The target is ribosome-binding factor A from Rikenellaceae.

Target sequence: METTRQQKIAKQIQRDMAEIFQKEGAEIVRGVLVTVTAVRVSPDFSYAKIYVSVFPFEQNAAVMATLEQHNWFLRRALGQRIRNQLKTVPEIQFFLDDSLEYIEQIDRAMHREE

Starting nanobody, numbered sequentially along the chain: EVQLVESGGGLVQPGGSLRLSCAASGFTFSRSNMGWFRQAPGQEREFVALISSSGRFTDYSDSARGRFTISRDNAKNTVYLQMNSLKPEDTGVYFCAAGGKFLSRSERYYEYWGQGTQVTVSS

Folding the sequences together gives this model.
């Protein structure tokens, strides 16, 4: 179970990452929508798992590769926004959240009723 | 030829422990993310745990978190799943999976699969 402080920091990181993608990520994720759907932080705040969804979902692999290639830049941008909350900027790792893709596939299957 | 061979399954009482192993060959193991999935009869295959190629990052399903530990030994091309505090609900066939250029809980992003090892938790 996450503590209240873990939950607060996770929500802050989620907001900060969304802002980073919007303001500094346009050239990196051009032509796609990247949404930060969840963040989980370790108990000692040494790392953060950042779950993202991608639309259109055919771009999943390309976008995830690009995020990993720019991990140092994204972490640095996060550090500039969160330094007053944490003494050390957490390491970040991106995870694909395909829950929206899964829901869409179920919806398509249900609409093939004929 | 890529091969993933699971072992360590068996019959165990509730509250018991098992350690699953998955021996990998035919690909660059140290550059591959690895996962464990399981399937009970009549159920869809479900995510259990994953570990990044370096071993630095792990993720677990809610049912596994706190009870199971995934680990890897790149020198031996082997991934492990230590399962503690086993419950009847953990019964199923456990599959080792490899591949994926990124970390995901979805089975669709894993290219190679083992044949599975049976785990049965029953009194």
């Amino acid at each position: 179970m996450e503590t209240t402080r873990q939950q607060k920091i996770a929500k802050q990181i989620q907001r900060d990452m969304a802002e980073i993608f919007q303001k500094e990520g346009a050239e990196i994720v051009r032509g796609v929508l990247v949404t930060v759907t969840a963040v989980r932080v370790s108990p000692d705040f040494s790392y953060a798992k950042i779950y993202v969804s991608v639309f259109p979902f055919e771009q999943n692999a390309a976008v995830m590769a690009t995020l990993e290639q720019h991990n140092w830049f994204l972490r640095r941008a996060l550090g500039q926004r969160i330094r007053n909350q944490l003494k050390t900027v957490p390491e970040i790792q991106f995870f694909l959240d395909d829950s929206l893709e899964y829901i869409e596939q179920i919806d398509r299957a249900m609409h093939r009723e004929e | 030829e890529v091969q993933l061979v699971e072992s360590g399954g068996g019959l165990v009482q509730p509250g018991g422990s098992l350690r699953l192993s998955c021996a990998a060959s035919g690909f660059t193991f140290s550059r591959s993310n690895m996962g464990w999935f399981r399937q009970a009869p009549g159920q869809e295959r479900e995510f259990v745990a994953l570990i990044s190629s370096s071993g630095r990052f792990t993720d677990y399903s809610d049912s596994a978190r706190g009870r199971f530990t995934i680990s890897r030994d790149n020198a031996k091309n082997t991934v492990y799943l230590q399962m503690n505090s086993l419950k009847p609900e953990d019964t199923g066939v456990y599959f080792c999976a490899a591949g994926g250029k990124f970390l995901s809980r979805s089975e669709r992003y894993y290219e190679y699969w083992g044949q599975g090892t049976q785990v049965t938790v029953s009194s």

All structures and binding outcomes here are computed predictions, and none has been measured.

## Round 1: Phe57Asn + Ser104Trp

The binder's Phe57, in CDR2, rests against target Tyr47 and Gln93, while its Ser104, in CDR3, only grazes target Leu96. In predicted binding, the variant falls far short of the starting sequence, which remains the working design. No reliable pose emerges. Lost aromatic packing or crowding by tryptophan could be responsible.

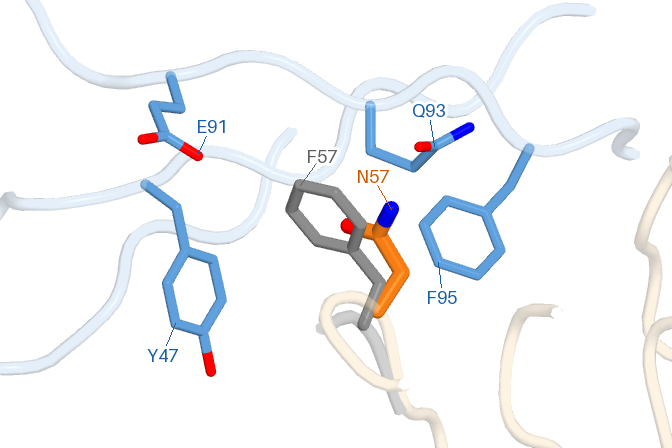
Phe57Asn overlaid on the earlier pose, with the old side chain gray, the new one orange, and target Tyr47, Glu91, Gln93 and Phe95 blue. These views use one predicted model apiece and draw its polar contacts as dashes; the text follows the consensus of the predictions, so the two can differ.

## Round 2: Thr58Gly + Asp59Tyr

In CDR2, Thr58 makes a backbone hydrogen bond to target Lys49. Its neighbor Asp59 forms a salt bridge with that lysine, hydrogen-bonds to target Tyr51 and touches Phe95. With these mutations, the binder likely ranks far below the working design. Its placement is uncertain, but tyrosine cannot keep the salt bridge, and glycine may loosen the backbone.

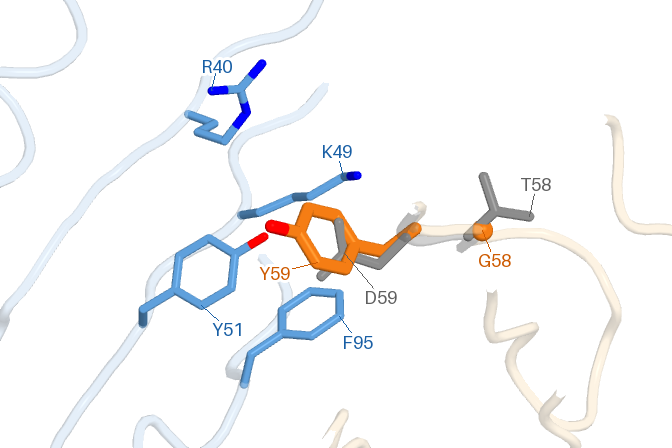
Thr58Gly + Asp59Tyr overlaid on the earlier pose, near target Arg40, Lys49, Tyr51 and Phe95.

## Round 3: Leu103Gly

Leu103 in CDR3 lies against target Gln93 and Phe95, and shares a main-chain hydrogen bond with Leu96. The mutation's predicted effect is to reduce binding, and the new contacts are unresolved. Glycine can still form backbone bonds, so the likely cost is lost side-chain packing or a floppier loop.

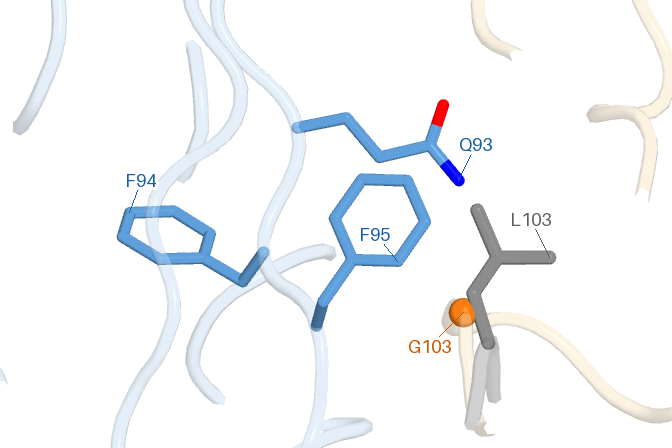
Leu103Gly beside target Gln93, Phe94 and Phe95.

## Round 4: Arg56Lys + Phe102Met

Arg56 in CDR2 forms a salt bridge with target Glu91, and Phe102 in CDR3 covers a hydrophobic patch of target Ala61, Met64 and Leu96. Here, modelled binding gets worse, with no dependable pose. Lysine keeps the charge whereas methionine gives up the ring, which casts suspicion on position 102, though the pairing cannot establish that.

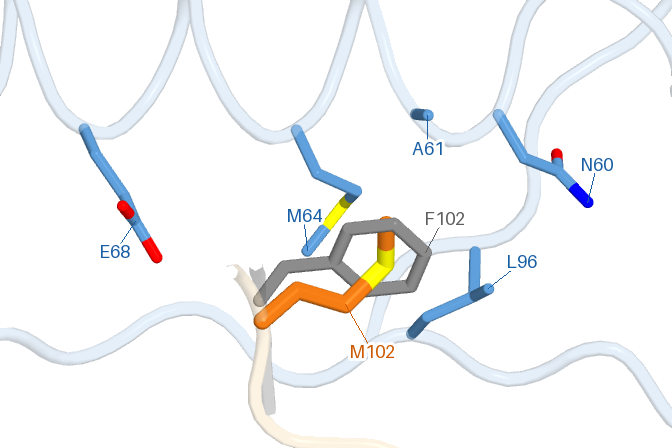
Phe102Met with nearby target residues, including Ala61, Met64 and Leu96.

## Round 5: Phe102Tyr

This mutation adds a hydroxyl to the binder ring that sits on target Ala61, Met64 and Leu96. The variant is predicted to underperform the working design by a wide margin. It cannot be placed reliably, but the nonpolar patch may have neither room nor a hydrogen-bond partner for the hydroxyl.

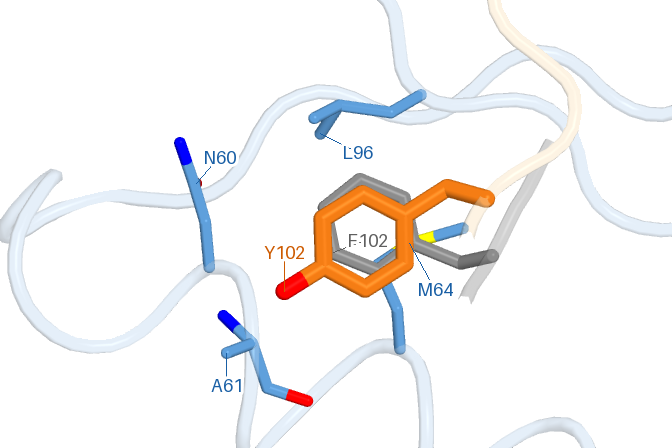
Phe102Tyr beside target Asn60, Ala61, Met64 and Leu96.

## Round 6: Ser104Tyr

The binder's small Ser104 makes only glancing contact with target Leu96. With tyrosine there, the design likely ranks far below the working design. No trustworthy pose shows why. A bulky ring may crowd the interface or reshape CDR3, so a light contact need not mean spare room.

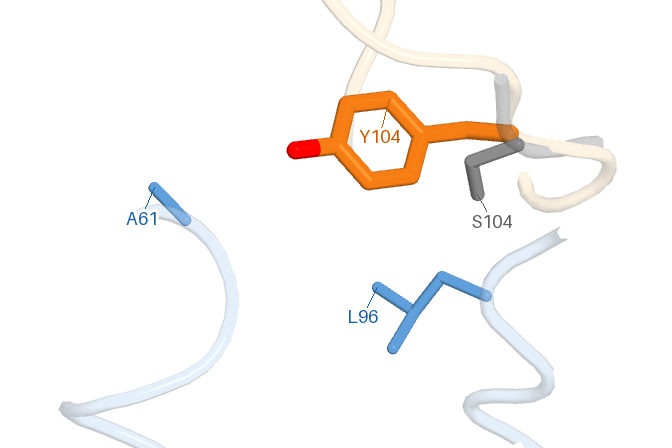
Ser104Tyr near target Ala61 and Leu96.

## Round 7: Phe57Lys + Arg108Glu

Binder Phe57 leans on target Tyr47 and Gln93. Arg108 in CDR3 forms salt bridges with target Asp98 and Glu101 and a hydrogen bond with Gln105. The computed effect is a sharp reduction in binding, with the pose left uncertain. Glutamate would probably be repelled by the two acids, and losing the ring at 57 may add to the damage.

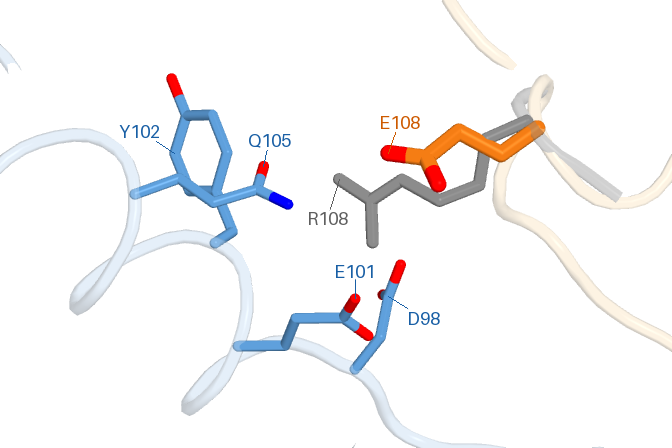
Arg108Glu overlaid on the earlier pose, near target Asp98, Glu101, Tyr102 and Gln105.

## Round 8: Arg108Ile

Binder Arg108, the partner of target Asp98, Glu101 and Gln105, now changes alone. Predicted binding gets much worse, and no clear pose results. Isoleucine offers neither charge nor side-chain hydrogen bonds, suggesting that losing these interactions is costly even without added repulsion.

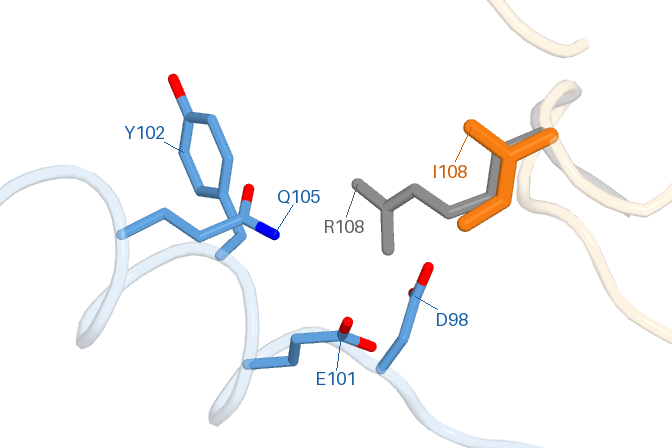
Arg108Ile beside target Asp98, Glu101, Tyr102 and Gln105.

## Round 9: Phe57Tyr + Leu103Ile

Binder Phe57 contacts target Tyr47 and Gln93, while binder Leu103 meets target Gln93, Phe95 and the Leu96 backbone. The variant's modelled binding greatly underperforms that of the working design. Its contacts cannot be assigned. Both mutations look conservative, but either the added hydroxyl or isoleucine's branching next to the backbone could spoil a close fit.

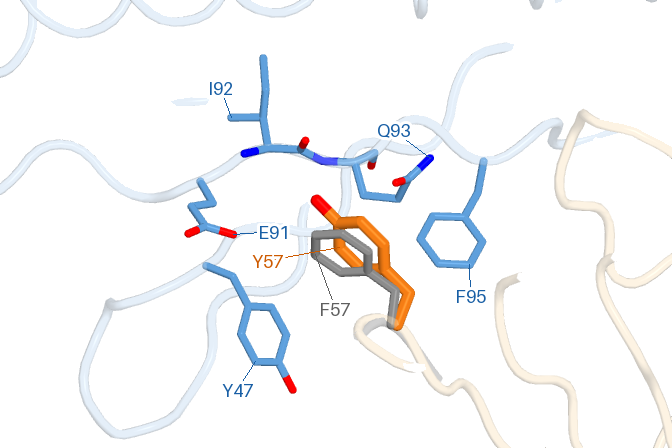
Phe57Tyr overlaid on the earlier pose, with target residues including Tyr47, Ile92 and Gln93.

## Round 10: Leu50Ile

Leu50 in CDR2 sits against target Phe95. With isoleucine, the binder likely ranks above the working design, and the mutation is carried forward. Ile50 touches the same ring, so the contacts do not explain the gain. Its different branching may simply fit more snugly.

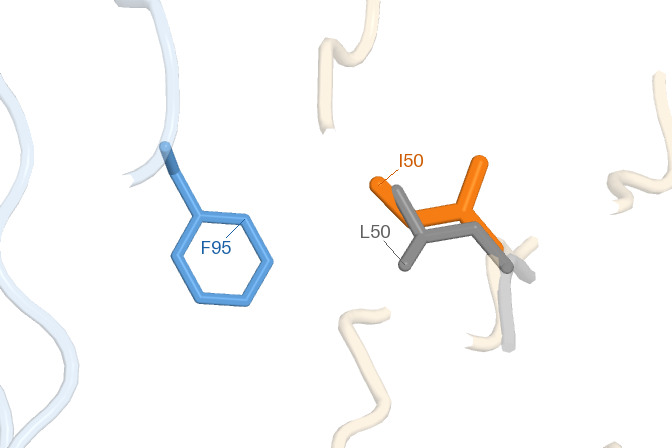
Leu50Ile beside target Phe95.

## Round 11: Arg108Tyr

In the updated working design, Arg108 forms salt bridges with target Asp98 and Glu101. The expected effect of tyrosine is to reduce binding, so arginine stays. Tyr108 makes no persistent contact with the target, which supports the inference that this acidic patch prefers a positive charge.

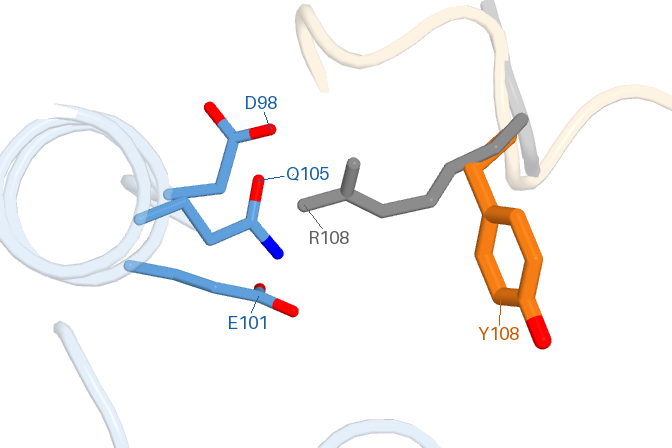
Arg108Tyr near target Asp98, Glu101 and Gln105.

## Round 12: Lys101Gly + Phe102Tyr

The binder's Lys101 has no stable target contact, while its Phe102 covers target Ala61, Met64 and Leu96. For this pair, computed binding gets far worse, and the pose is unresolved. Phe102Tyr did badly alone and could account for the result, leaving the glycine's effect unknown.

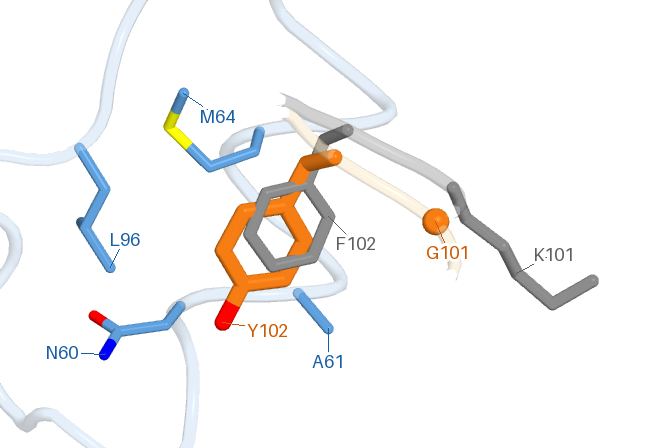
Lys101Gly + Phe102Tyr with target Asn60, Ala61, Met64 and Leu96.

## Round 13: Asp59Phe + Ser106His

Binder Asp59 pairs with target Lys49, hydrogen-bonds to Tyr51 and lies against Tyr51 and Phe95. Ser106 in CDR3 hydrogen-bonds to target Asp98. The variant is predicted to trail far behind the working design and has no credible pose. As in round 2, a ring replaces the acid that complements target Lys49. That is a plausible cause, although the larger histidine may also contribute.

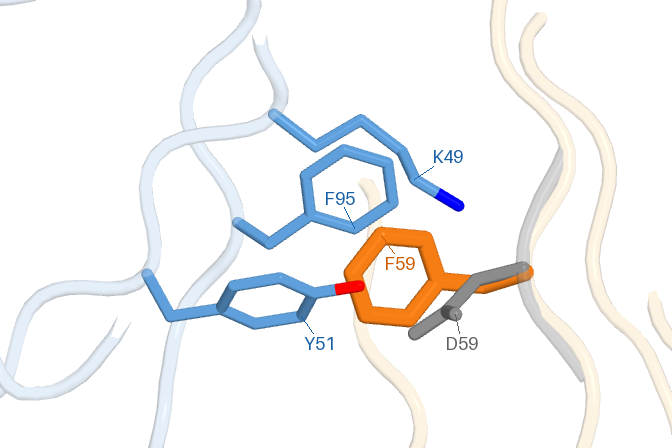
Asp59Phe overlaid on the earlier pose, near target Lys49, Tyr51 and Phe95.

## Round 14: Leu103Arg

Binder Leu103 rests on target Gln93 and Phe95, with its backbone bonded to Leu96. With arginine, the binder likely ranks far below the working design. The new contacts are uncertain, but burying a large charged group where a nonpolar chain sat is probably costly.

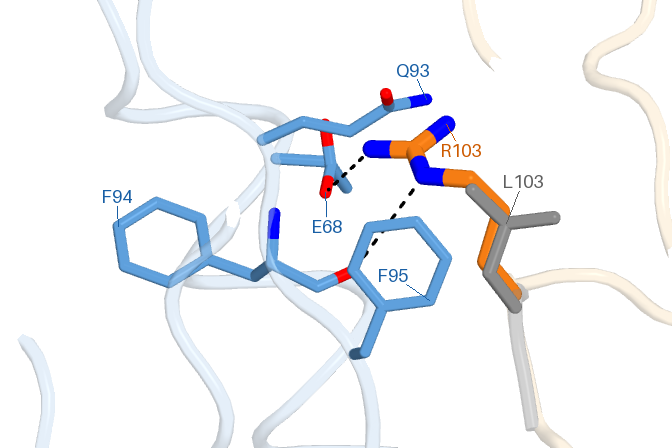
Leu103Arg near target Glu68, Gln93, Phe94 and Phe95.

## Round 15: Arg56Lys + Ser106Asn

Binder Arg56 forms a salt bridge with target Glu91, and binder Ser106 hydrogen-bonds to target Asp98. The pair's predicted effect is to improve binding, and both join Leu50Ile in the working design. Lys56 keeps the salt bridge, Asn106 keeps the hydrogen bond, and each now also packs against its acidic partner. A closer fit with the same chemistry may explain the gain, but neither mutation can be credited alone.

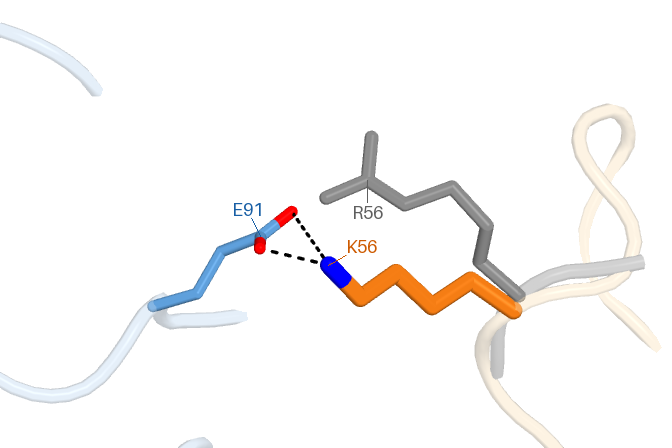
Arg56Lys beside target Glu91.

## Round 16: Leu103Met

Binder Leu103 still contacts target Gln93 and Phe95 and bonds to the Leu96 backbone. With methionine, modelled binding gets better, and the mutation is kept. Met103 preserves all these contacts. Elsewhere, binder Phe57 gains contact with target Ile92, while binder Lys56 loses its packing against target Glu91 but keeps the salt bridge. A flexible, unbranched, nonpolar chain may settle more easily on this strand, supplying the bulk glycine lacks without arginine's charge.

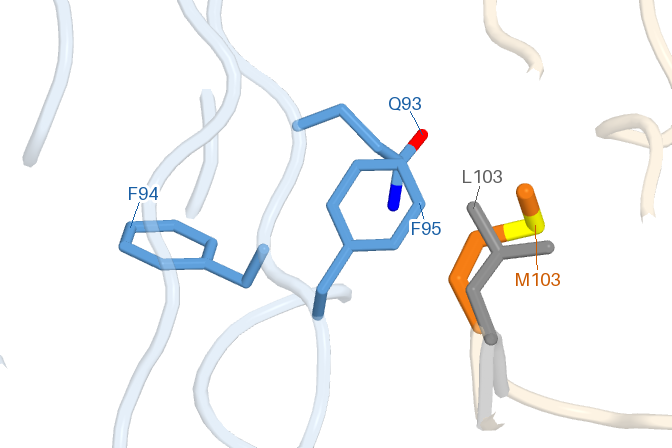
Leu103Met beside target Gln93, Phe94 and Phe95.

## Round 17: Phe102Tyr

In the working design, now carrying Met103, Phe102 still covers target Ala61, Met64 and Leu96. The tyrosine variant is predicted to underperform it severely, so phenylalanine stays. Tyr102 touches target Ala61 and Met64 but loses Leu96, suggesting that the hydroxyl shifts the ring off part of the patch.

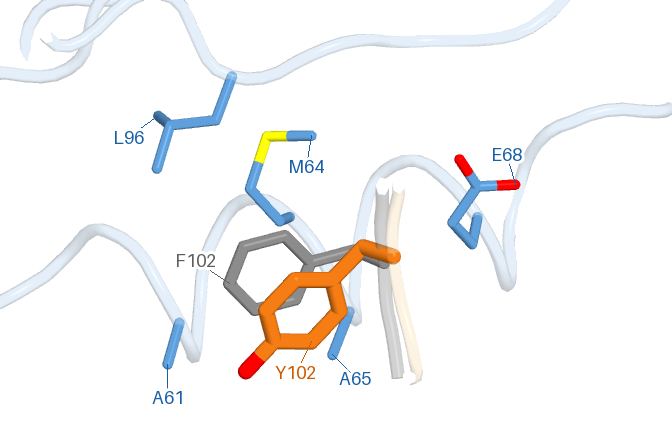
Phe102Tyr with target Ala61, Met64, Ala65, Glu68 and Leu96.

## The resulting design

The best design is Leu50Ile + Arg56Lys + Leu103Met + Ser106Asn. It is predicted to bind far better than the start, and its interface is modelled with confidence.

Final sequence: EVQLVESGGGLVQPGGSLRLSCAASGFTFSRSNMGWFRQAPGQEREFVAIISSSGKFTDYSDSARGRFTISRDNAKNTVYLQMNSLKPEDTGVYFCAAGGKFMSRNERYYEYWGQGTQVTVSS

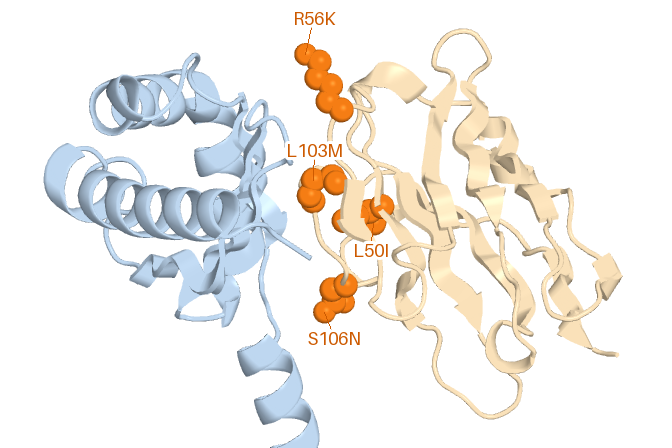
The whole final complex, with the target pale blue, the binder pale orange and the mutated side chains as orange spheres.

## What the target wants

The predictions favor a nonpolar core built from CDR2 and CDR3. Binder Phe102 covers target Ala61, Met64 and Leu96. Binder Ile50 and Met103, each preferred over leucine, meet target Phe95, and Met103 also bonds to the target's Leu96 backbone. Binder Phe57 spreads over target Tyr47 and Glu91 through Gln93, though it was never mutated alone.

Around this core, they favor complementary polar groups. The binder's Lys56 pairs with target Glu91, its Asp59 with target Lys49 and Tyr51, its Asn106 with target Asp98, and its Arg108 with target Glu101. Binder Thr58 adds a backbone bond to target Lys49, and binder Tyr109, never varied, engages target Asn60 and Leu96.

Single mutations argue against tyrosine at binder positions 102 or 104, glycine or arginine at 103, and giving up the positive charge at 108. Paired mutations warn, less conclusively, against aromatic residues at 59 and against replacing Phe57. Every predicted gain comes from adjusting the shape of side chains while keeping their chemical character and their target partners.